User: I have a 71-residue minibinder against the 26S proteasome non-ATPase regulatory subunit 10-like protein from Clupeocephala.

Target, possibly a single domain: MEGTVSNVEVCNYAFTGQLDKLRQCILSDKTLAFKTDQDHRTALHWACSAGHTDIVEFLLDLGVEVNLQDDVLSFLFIFAN

Starting binder: SNYDFSKGGGDDDPEFQRAVAEEFMKYMSPKAAQEFQAMLDGMSEEQFQQFMKQNIKLIILLVKHARKKQQ

Here is the predicted structure of the unmutated complex.
Amino acid sequence: MEGTVSNVEVCNYAFTGQLDKLRQCILSDKTLAFKTDQDHRTALHWACSAGHTDIVEFLLDLGVEVNLQDDVLSFLFIFAN
Amino acid sequence: SNYDFSKGGGDDDPEFQRAVAEEFMKYMSPKAAQEFQAMLDGMSEEQFQQFMKQNIKLIILLVKHARKKQQ
Repeated sequence: MEGTVSNVEVCNYAFTGQLDKLRQCILSDKTLAFKTDQDHRTALHWACSAGHTDIVEFLLDLGVEVNLQDDVLSFLFIFAN
Repeated sequence: SNYDFSKGGGDDDPEFQRAVAEEFMKYMSPKAAQEFQAMLDGMSEEQFQQFMKQNIKLIILLVKHARKKQQ
């Protein structure tokens, strides 16, 4: 098993609400906060989608950009009802 | 002028939820705001309240962050 933290792991922590694990990964490699996954989404997108505002706040404080002009619906948790 | 989130009736109050959604659309492009409004218009009142219950704290955070970046 590869021991290097990947952007996929960071995005999973953001989606599942694991702020402490996310913080540890980013403290060891800050570029992970800004990398996109294969769907061109950052950890910020996944934290927004899952509603983990503590993680969203952490990432925004790091300077991760959010584009409310063009990306707002991709940030929101939307169920087909 | 900025809507004051502290003066609303709370996260579960439908009138507050509508005010928050309206405030959020002010920080979108006209196209994004139109798409967001169309999505909301397609919801029943129950669907809207559930959507806002899940998202309102995030939406308020994003609005506050957007306000800070404009200063």

How does it sit?

Model: Its three helices cover a largely hydrophobic surface. Binder F24, M28, F36 and M39 gather around target L68, V72, L73 and L76, while helix 3 runs from target F77 past V56 to L60. Binder S29 and N55 hydrogen-bond to the target backbone, and K69 forms a salt bridge with target E65. All structures and binding outcomes here are computed, not measured.

User: This design is our incumbent. F51 rests on target L76, and L58 on target C48 and V56. How would a version with F51V+L58W compare?

Model: Predicted affinity is comparable, so the incumbent stays. The pose shifts: V51 meets target F79, while W58 hydrogen-bonds to the target's C48 backbone and contacts F75, I78 and F79. Binder F24 loses target V72 and M39 loses target L73, perhaps cancelling the gains.

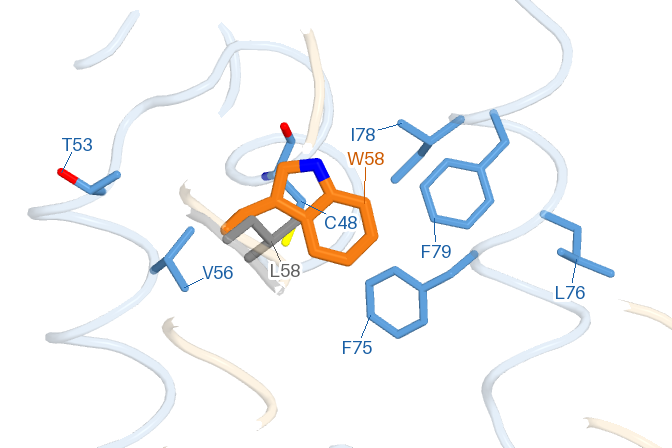
L58W near target C48, F75 and F79, with the old side chain gray, the new one orange and target residues blue. Throughout, dashed lines are the polar contacts of just the one model drawn; the description keeps to bonds found in a majority of the models.

User: F24 contacts target L68, V72 and L76, E35 grazes target L73, and L61 lies on target T53, V56 and E57. Could F24L+E35Y+L61I weaken binding?

Model: Unlikely; it is predicted to stay similar, and the incumbent stands. Y35 gains target L73, but L24 loses target L76, I61 loses target V56, and the salt bridge goes. Staying hydrophobic at 24 and 61 may limit the cost.

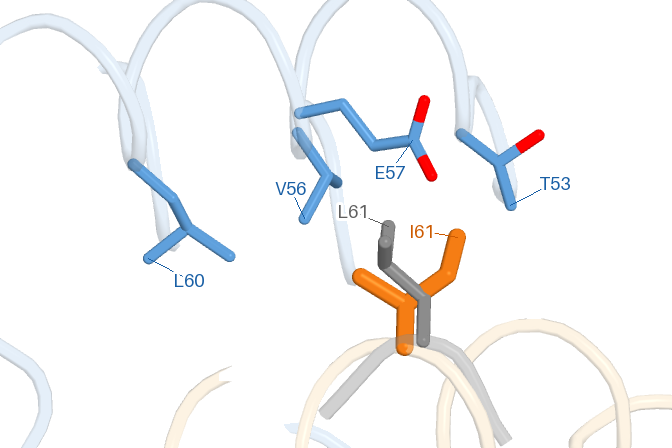
L61I beside target T53, V56 and E57.

User: A32 brushes target L68, Q69 and V72, and L58 contacts target C48 and V56. How would A32E+L58Y change the interaction?

Model: It is predicted to weaken it, leaving no reliable pose. A charge beside hydrophobic residues may be costly. Bulk at 58 is an incomplete explanation, since tryptophan was tolerated alongside F51V.

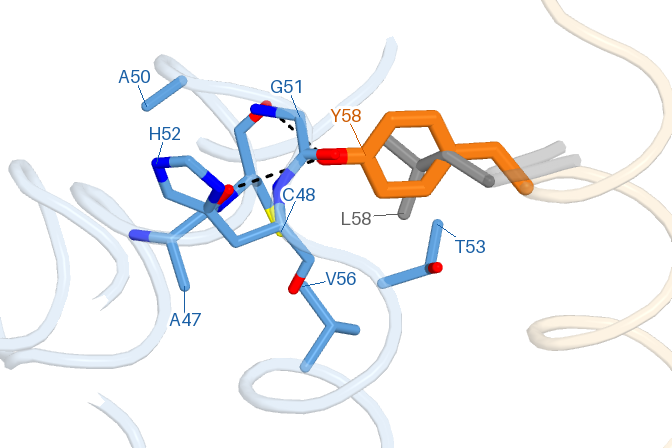
L58Y near target C48, T53 and V56.

User: Q54 touches target F77, K57 skims target T53, and L62 sits on target V66 and L68. Does Q54H+K57N+L62H tighten or loosen the modelled complex?

Model: It loosens it greatly, and the placement becomes uncertain. Polar histidine may suit the greasy patch under 62 poorly.

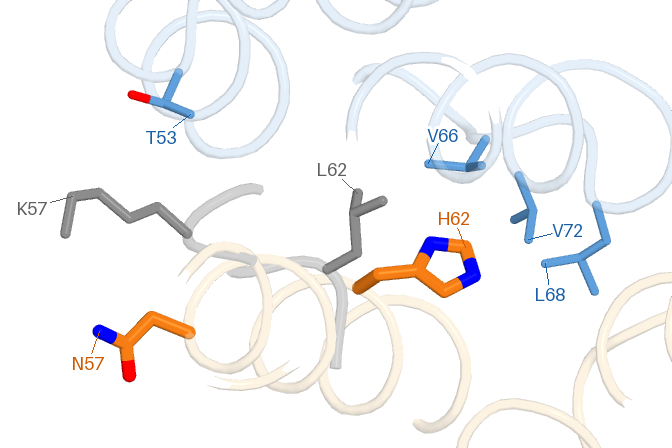
L62H and K57N with target T53, V66 and L68.

User: S29 hydrogen-bonds to the target's Q69 backbone, and L58 lies against target C48 and V56. Is S29A+L58F neutral?

Model: No, it is predicted to be detrimental, with no dependable pose. Alanine lacks serine's hydroxyl and phenylalanine reshapes the packing, but their effects can't be separated.

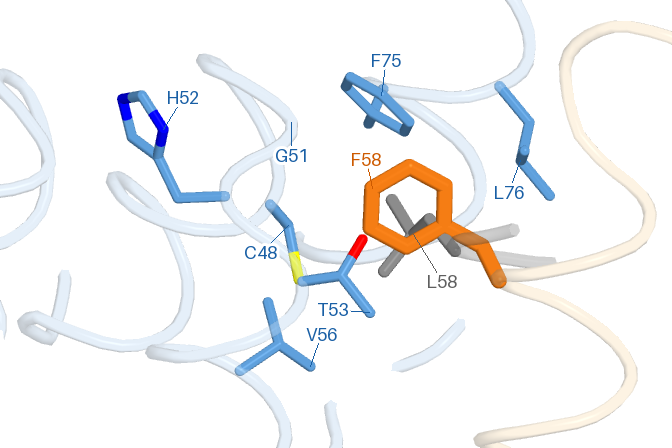
L58F near target C48, V56 and F75.

User: Y27 grazes target L68 and Q69, while N55 contacts target L76 and bonds to the F77 backbone. With L58 still on target C48 and V56, how does Y27G+N55G+L58F alter recognition?

Model: Predicted recognition worsens, and the model can't place the binder confidently. Two glycines remove side chains and may destabilize their helices.

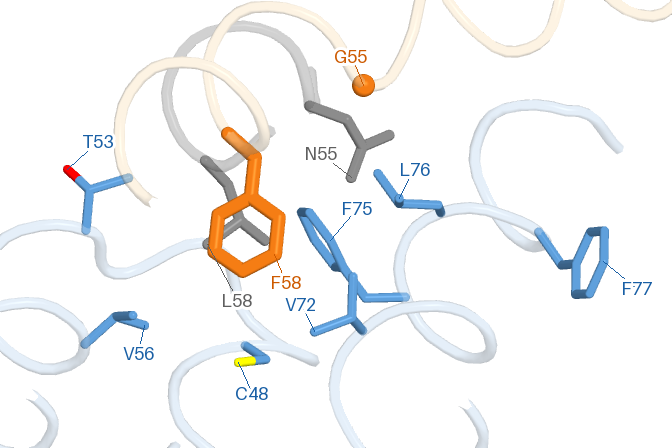
L58F and N55G near target C48, L76 and F77.

User: Q54 rests on target F77, and H65 on target L60. Imagine Q54A+H65L: how does affinity compare?

Model: Predicted affinity is far lower, with no trustworthy pose. Leucine beside leucine looks reasonable, so the original contacts don't readily explain this.

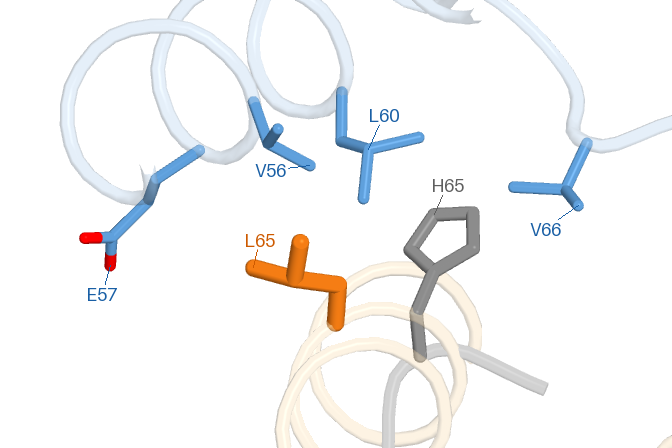
H65L near target L60 and V66.

User: Q47 has no steady partner, and Q54 contacts target F77. Could Q47F+Q54R weaken the interaction?

Model: Unlikely; the prediction is about the same, so the incumbent remains. Neither new residue holds a lasting contact, suggesting that the contact from 54 is dispensable.

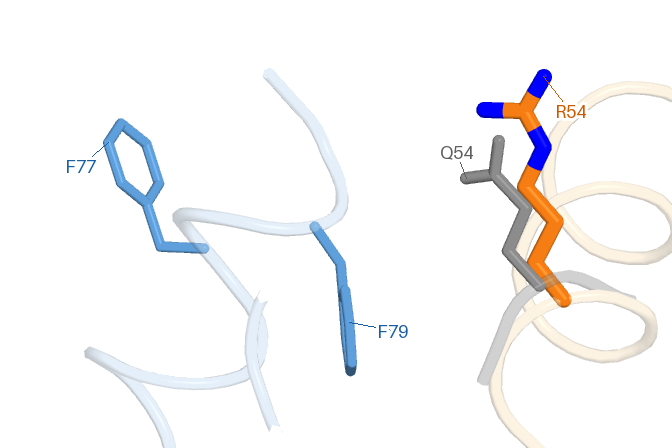
Q54R with target F77 and F79.

User: Y27 brushes target L68 and Q69, N55 engages target L76 and F77, and L61 covers target T53, V56 and E57. What would Y27S+N55H+L61R do?

Model: It is expected to weaken binding, and no convincing pose emerges. Arginine could pair with target E57 in principle, but may cover target V56 less well.

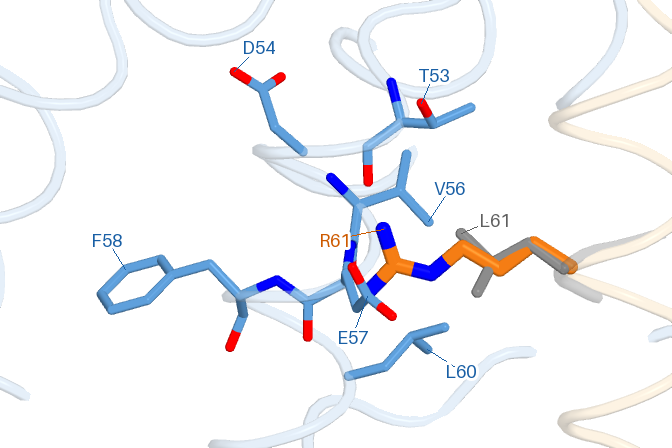
L61R, laid onto the incumbent's pose, near target T53, V56 and E57.

User: F24 sits on target L68, V72 and L76, E35 skims target L73, and Q47 has no regular contact. Does F24S+E35N+Q47G tighten or loosen the model?

Model: It loosens the modelled complex, leaving the pose unresolved. Serine is probably too small and polar to replace the ring at 24.

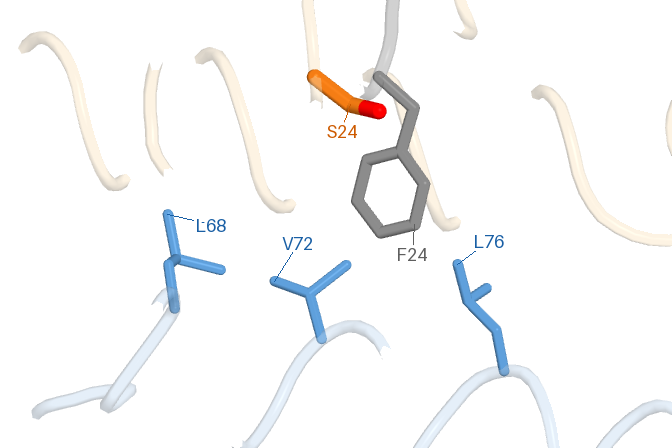
F24S facing target L68, V72 and L76.

User: Q54 meets target F77, and L61 meets target T53, V56 and E57. Is Q54N+L61A neutral?

Model: No, predicted binding suffers, without a settled pose. Both side chains shorten, and alanine probably leaves target V56 poorly covered.

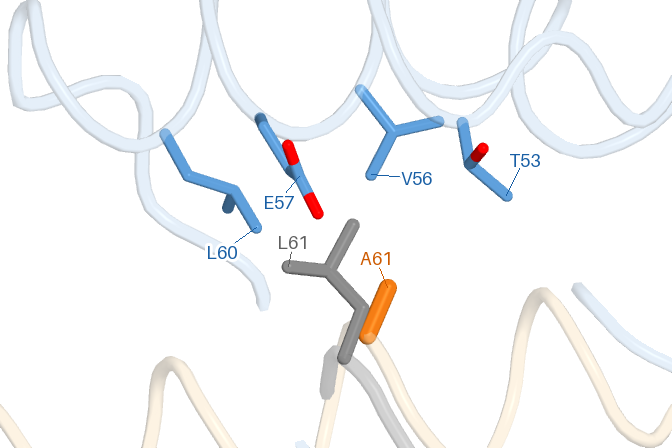
L61A beside target T53, V56 and E57.

User: Q47 lacks a steady partner, F51 touches target L76, and L61 spans target T53, V56 and E57. How does Q47F+F51L+L61P affect recognition?

Model: It worsens in the prediction, with no reliable placement. Proline is the natural suspect, since it disrupts backbone hydrogen bonding within a helix.

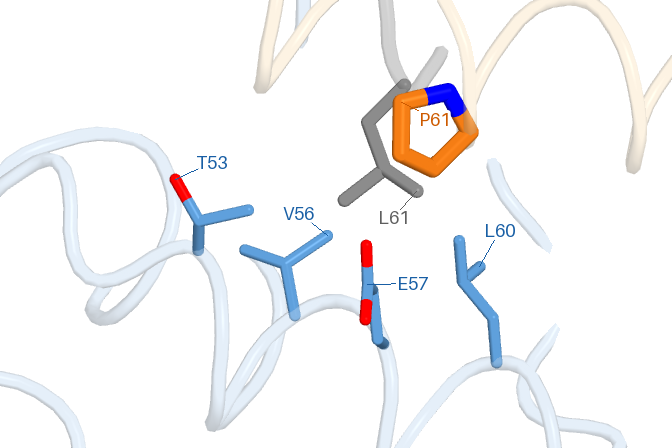
L61P near target T53, V56 and L60.

User: F51 and N55 both contact target L76, and N55 bonds to the target's F77 backbone. How would a version with F51M+N55Y compare?

Model: Predicted affinity is far higher, making this the new incumbent. The pose shifts. Y55 hydrogen-bonds to the target's S49 backbone and lies against G51 and F79, while M51 contacts target L76 and F79. Glycine leaves room for a ring, so tyrosine plausibly supplies both packing and a polar anchor, though neither mutation is tested alone. The gain comes despite losses, including binder S29's hydrogen bond.

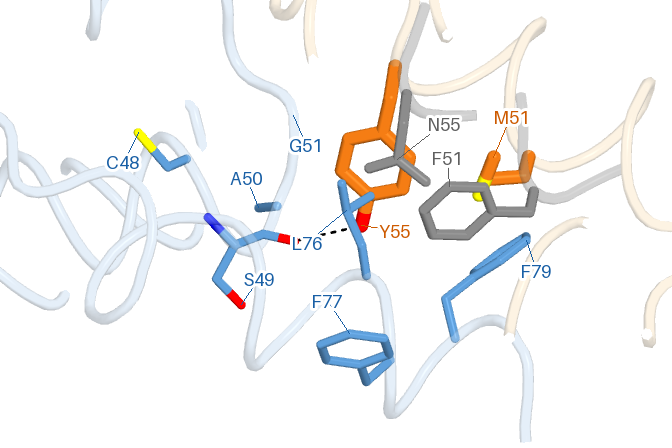
N55Y and F51M near target S49, G51 and F79.

User: Now M39 contacts target L76 and A80, M51 contacts target L76 and F79, and Q54 grazes target A50, G51 and F79. Could M39F+M51F+Q54K weaken binding?

Model: Unlikely; it is predicted to strengthen it, and becomes the incumbent. F39 meets target L76 and F79, the restored F51 meets target F75 and F79, and K54 only skims the surface. An aromatic cluster around target F79 may explain the gain.

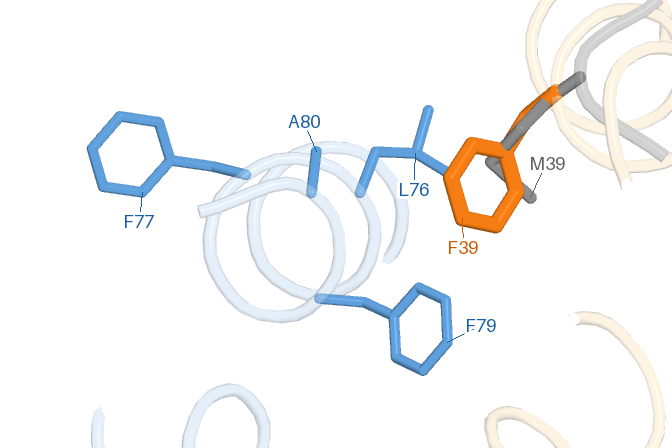
M39F beside target L76, F79 and A80.

User: F24 now rests on target L68, V72 and F75, K31 has no steady contact, and F39 lies on target L76 and F79. How would F24Y+K31E+F39W change things?

Model: Predicted binding weakens. W39 keeps the same partners and E31 finds none, but Y24 loses target F75. Its hydroxyl may be unwelcome in this hydrophobic spot.

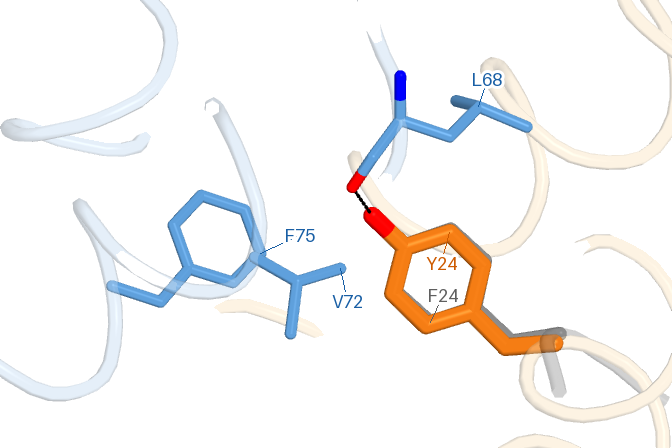
F24Y near target L68, V72 and F75.

User: F24 has those same partners, K31 has none, and K57 brushes target T53. Does F24K+K31Q+K57L tighten or loosen the complex?

Model: The modelled complex loosens sharply and has no dependable pose. Burying a lysine among target L68, V72 and F75 is the likeliest cost.

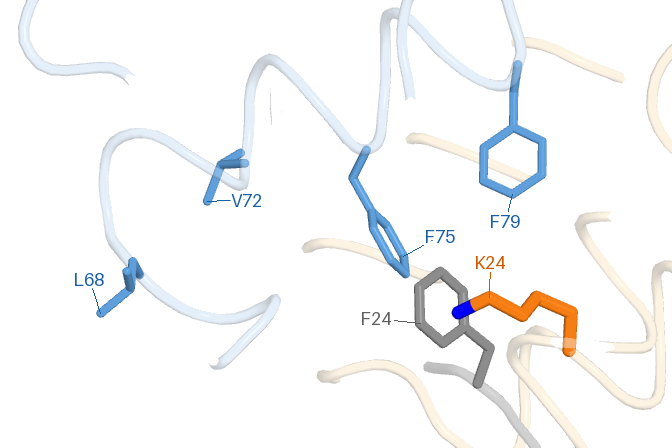
F24K facing target L68, V72 and F75.

User: M28 touches target V72. Y55 bonds to target S49 and contacts G51 and F75. L58 contacts target C48, V56 and F75, with a backbone hydrogen bond to T53. Is M28S+Y55T+L58S neutral?

Model: No, it is predicted to be strongly detrimental. S28 merely grazes target Q69, T55 touches target F79 but loses the hydrogen bond, and S58 keeps only target C48. These small polar residues probably leave the surface underfilled.

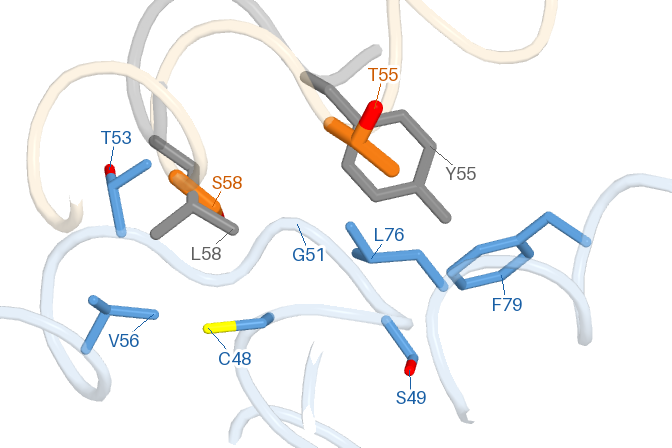
L58S and Y55T near target C48, S49 and V56.

User: F36 sits on target V72 and L76, and L61 on target T53, V56, E57 and L60. How does F36Y+L61Y alter recognition?

Model: Predicted recognition worsens. Y61 keeps the same partners, while Y36 loses target V72. Another added hydroxyl may be disturbing hydrophobic packing, though either mutation could be responsible.

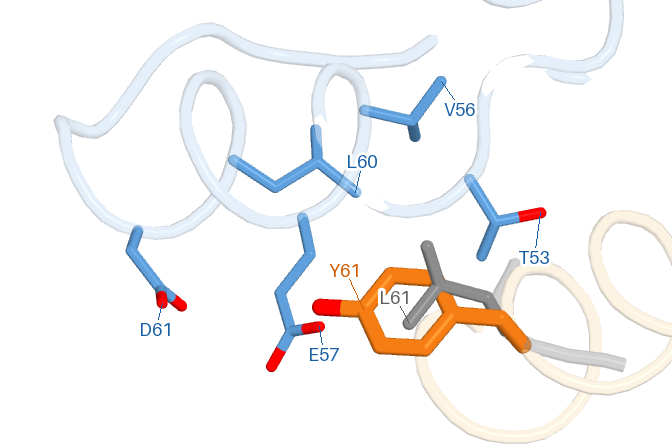
L61Y against target T53, V56, E57 and L60.

User: Y55 engages target S49, G51 and F75, and L61 covers target T53, V56, E57 and L60. How would Y55W+L61K compare?

Model: Predicted affinity is far lower, and the pose is uncertain. Tryptophan lacks tyrosine's hydroxyl, and lysine brings charge to a largely hydrophobic contact.

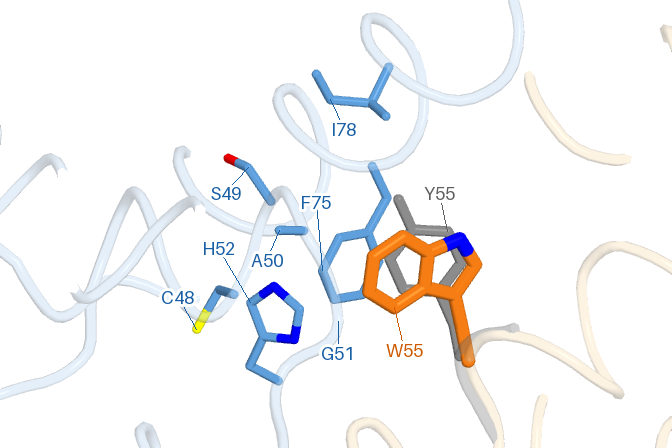
Y55W, laid onto the incumbent's pose, near target S49, G51 and F75.

User: Which design comes out best, and what does this target want?

Model: The best carries M39F+Q54K+N55Y relative to the start, with F51 restored. Its modelled interface is confident, and it is predicted to bind far better than the starting design.

Final binder: SNYDFSKGGGDDDPEFQRAVAEEFMKYMSPKAAQEFQAFLDGMSEEQFQQFMKKYIKLIILLVKHARKKQQ

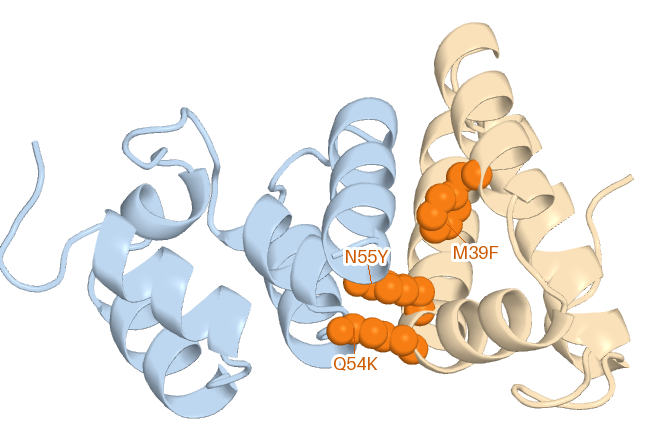
The whole final complex, target pale blue and binder pale orange, with side chains that differ from the start as orange spheres.

The predictions favor phenylalanines at binder 24, 36, 39 and 51, covering the target's hydrophobic stretch from L68 to F79, supported by M28 and M43. They favor tyrosine at binder 55, lying over target G51 and bonding to the S49 backbone. Along helix 3, they favor leucines at 58, 61 and 62 against target C48, V56, L60 and L68, with binder H65 kept beside target L60.

They disfavor small or charged residues at 24 and 61, small polar ones at 58, tyrosine at 24 or 36, and proline or glycine within the contacting helices. Every round combines mutations, so these preferences for individual positions remain inferences.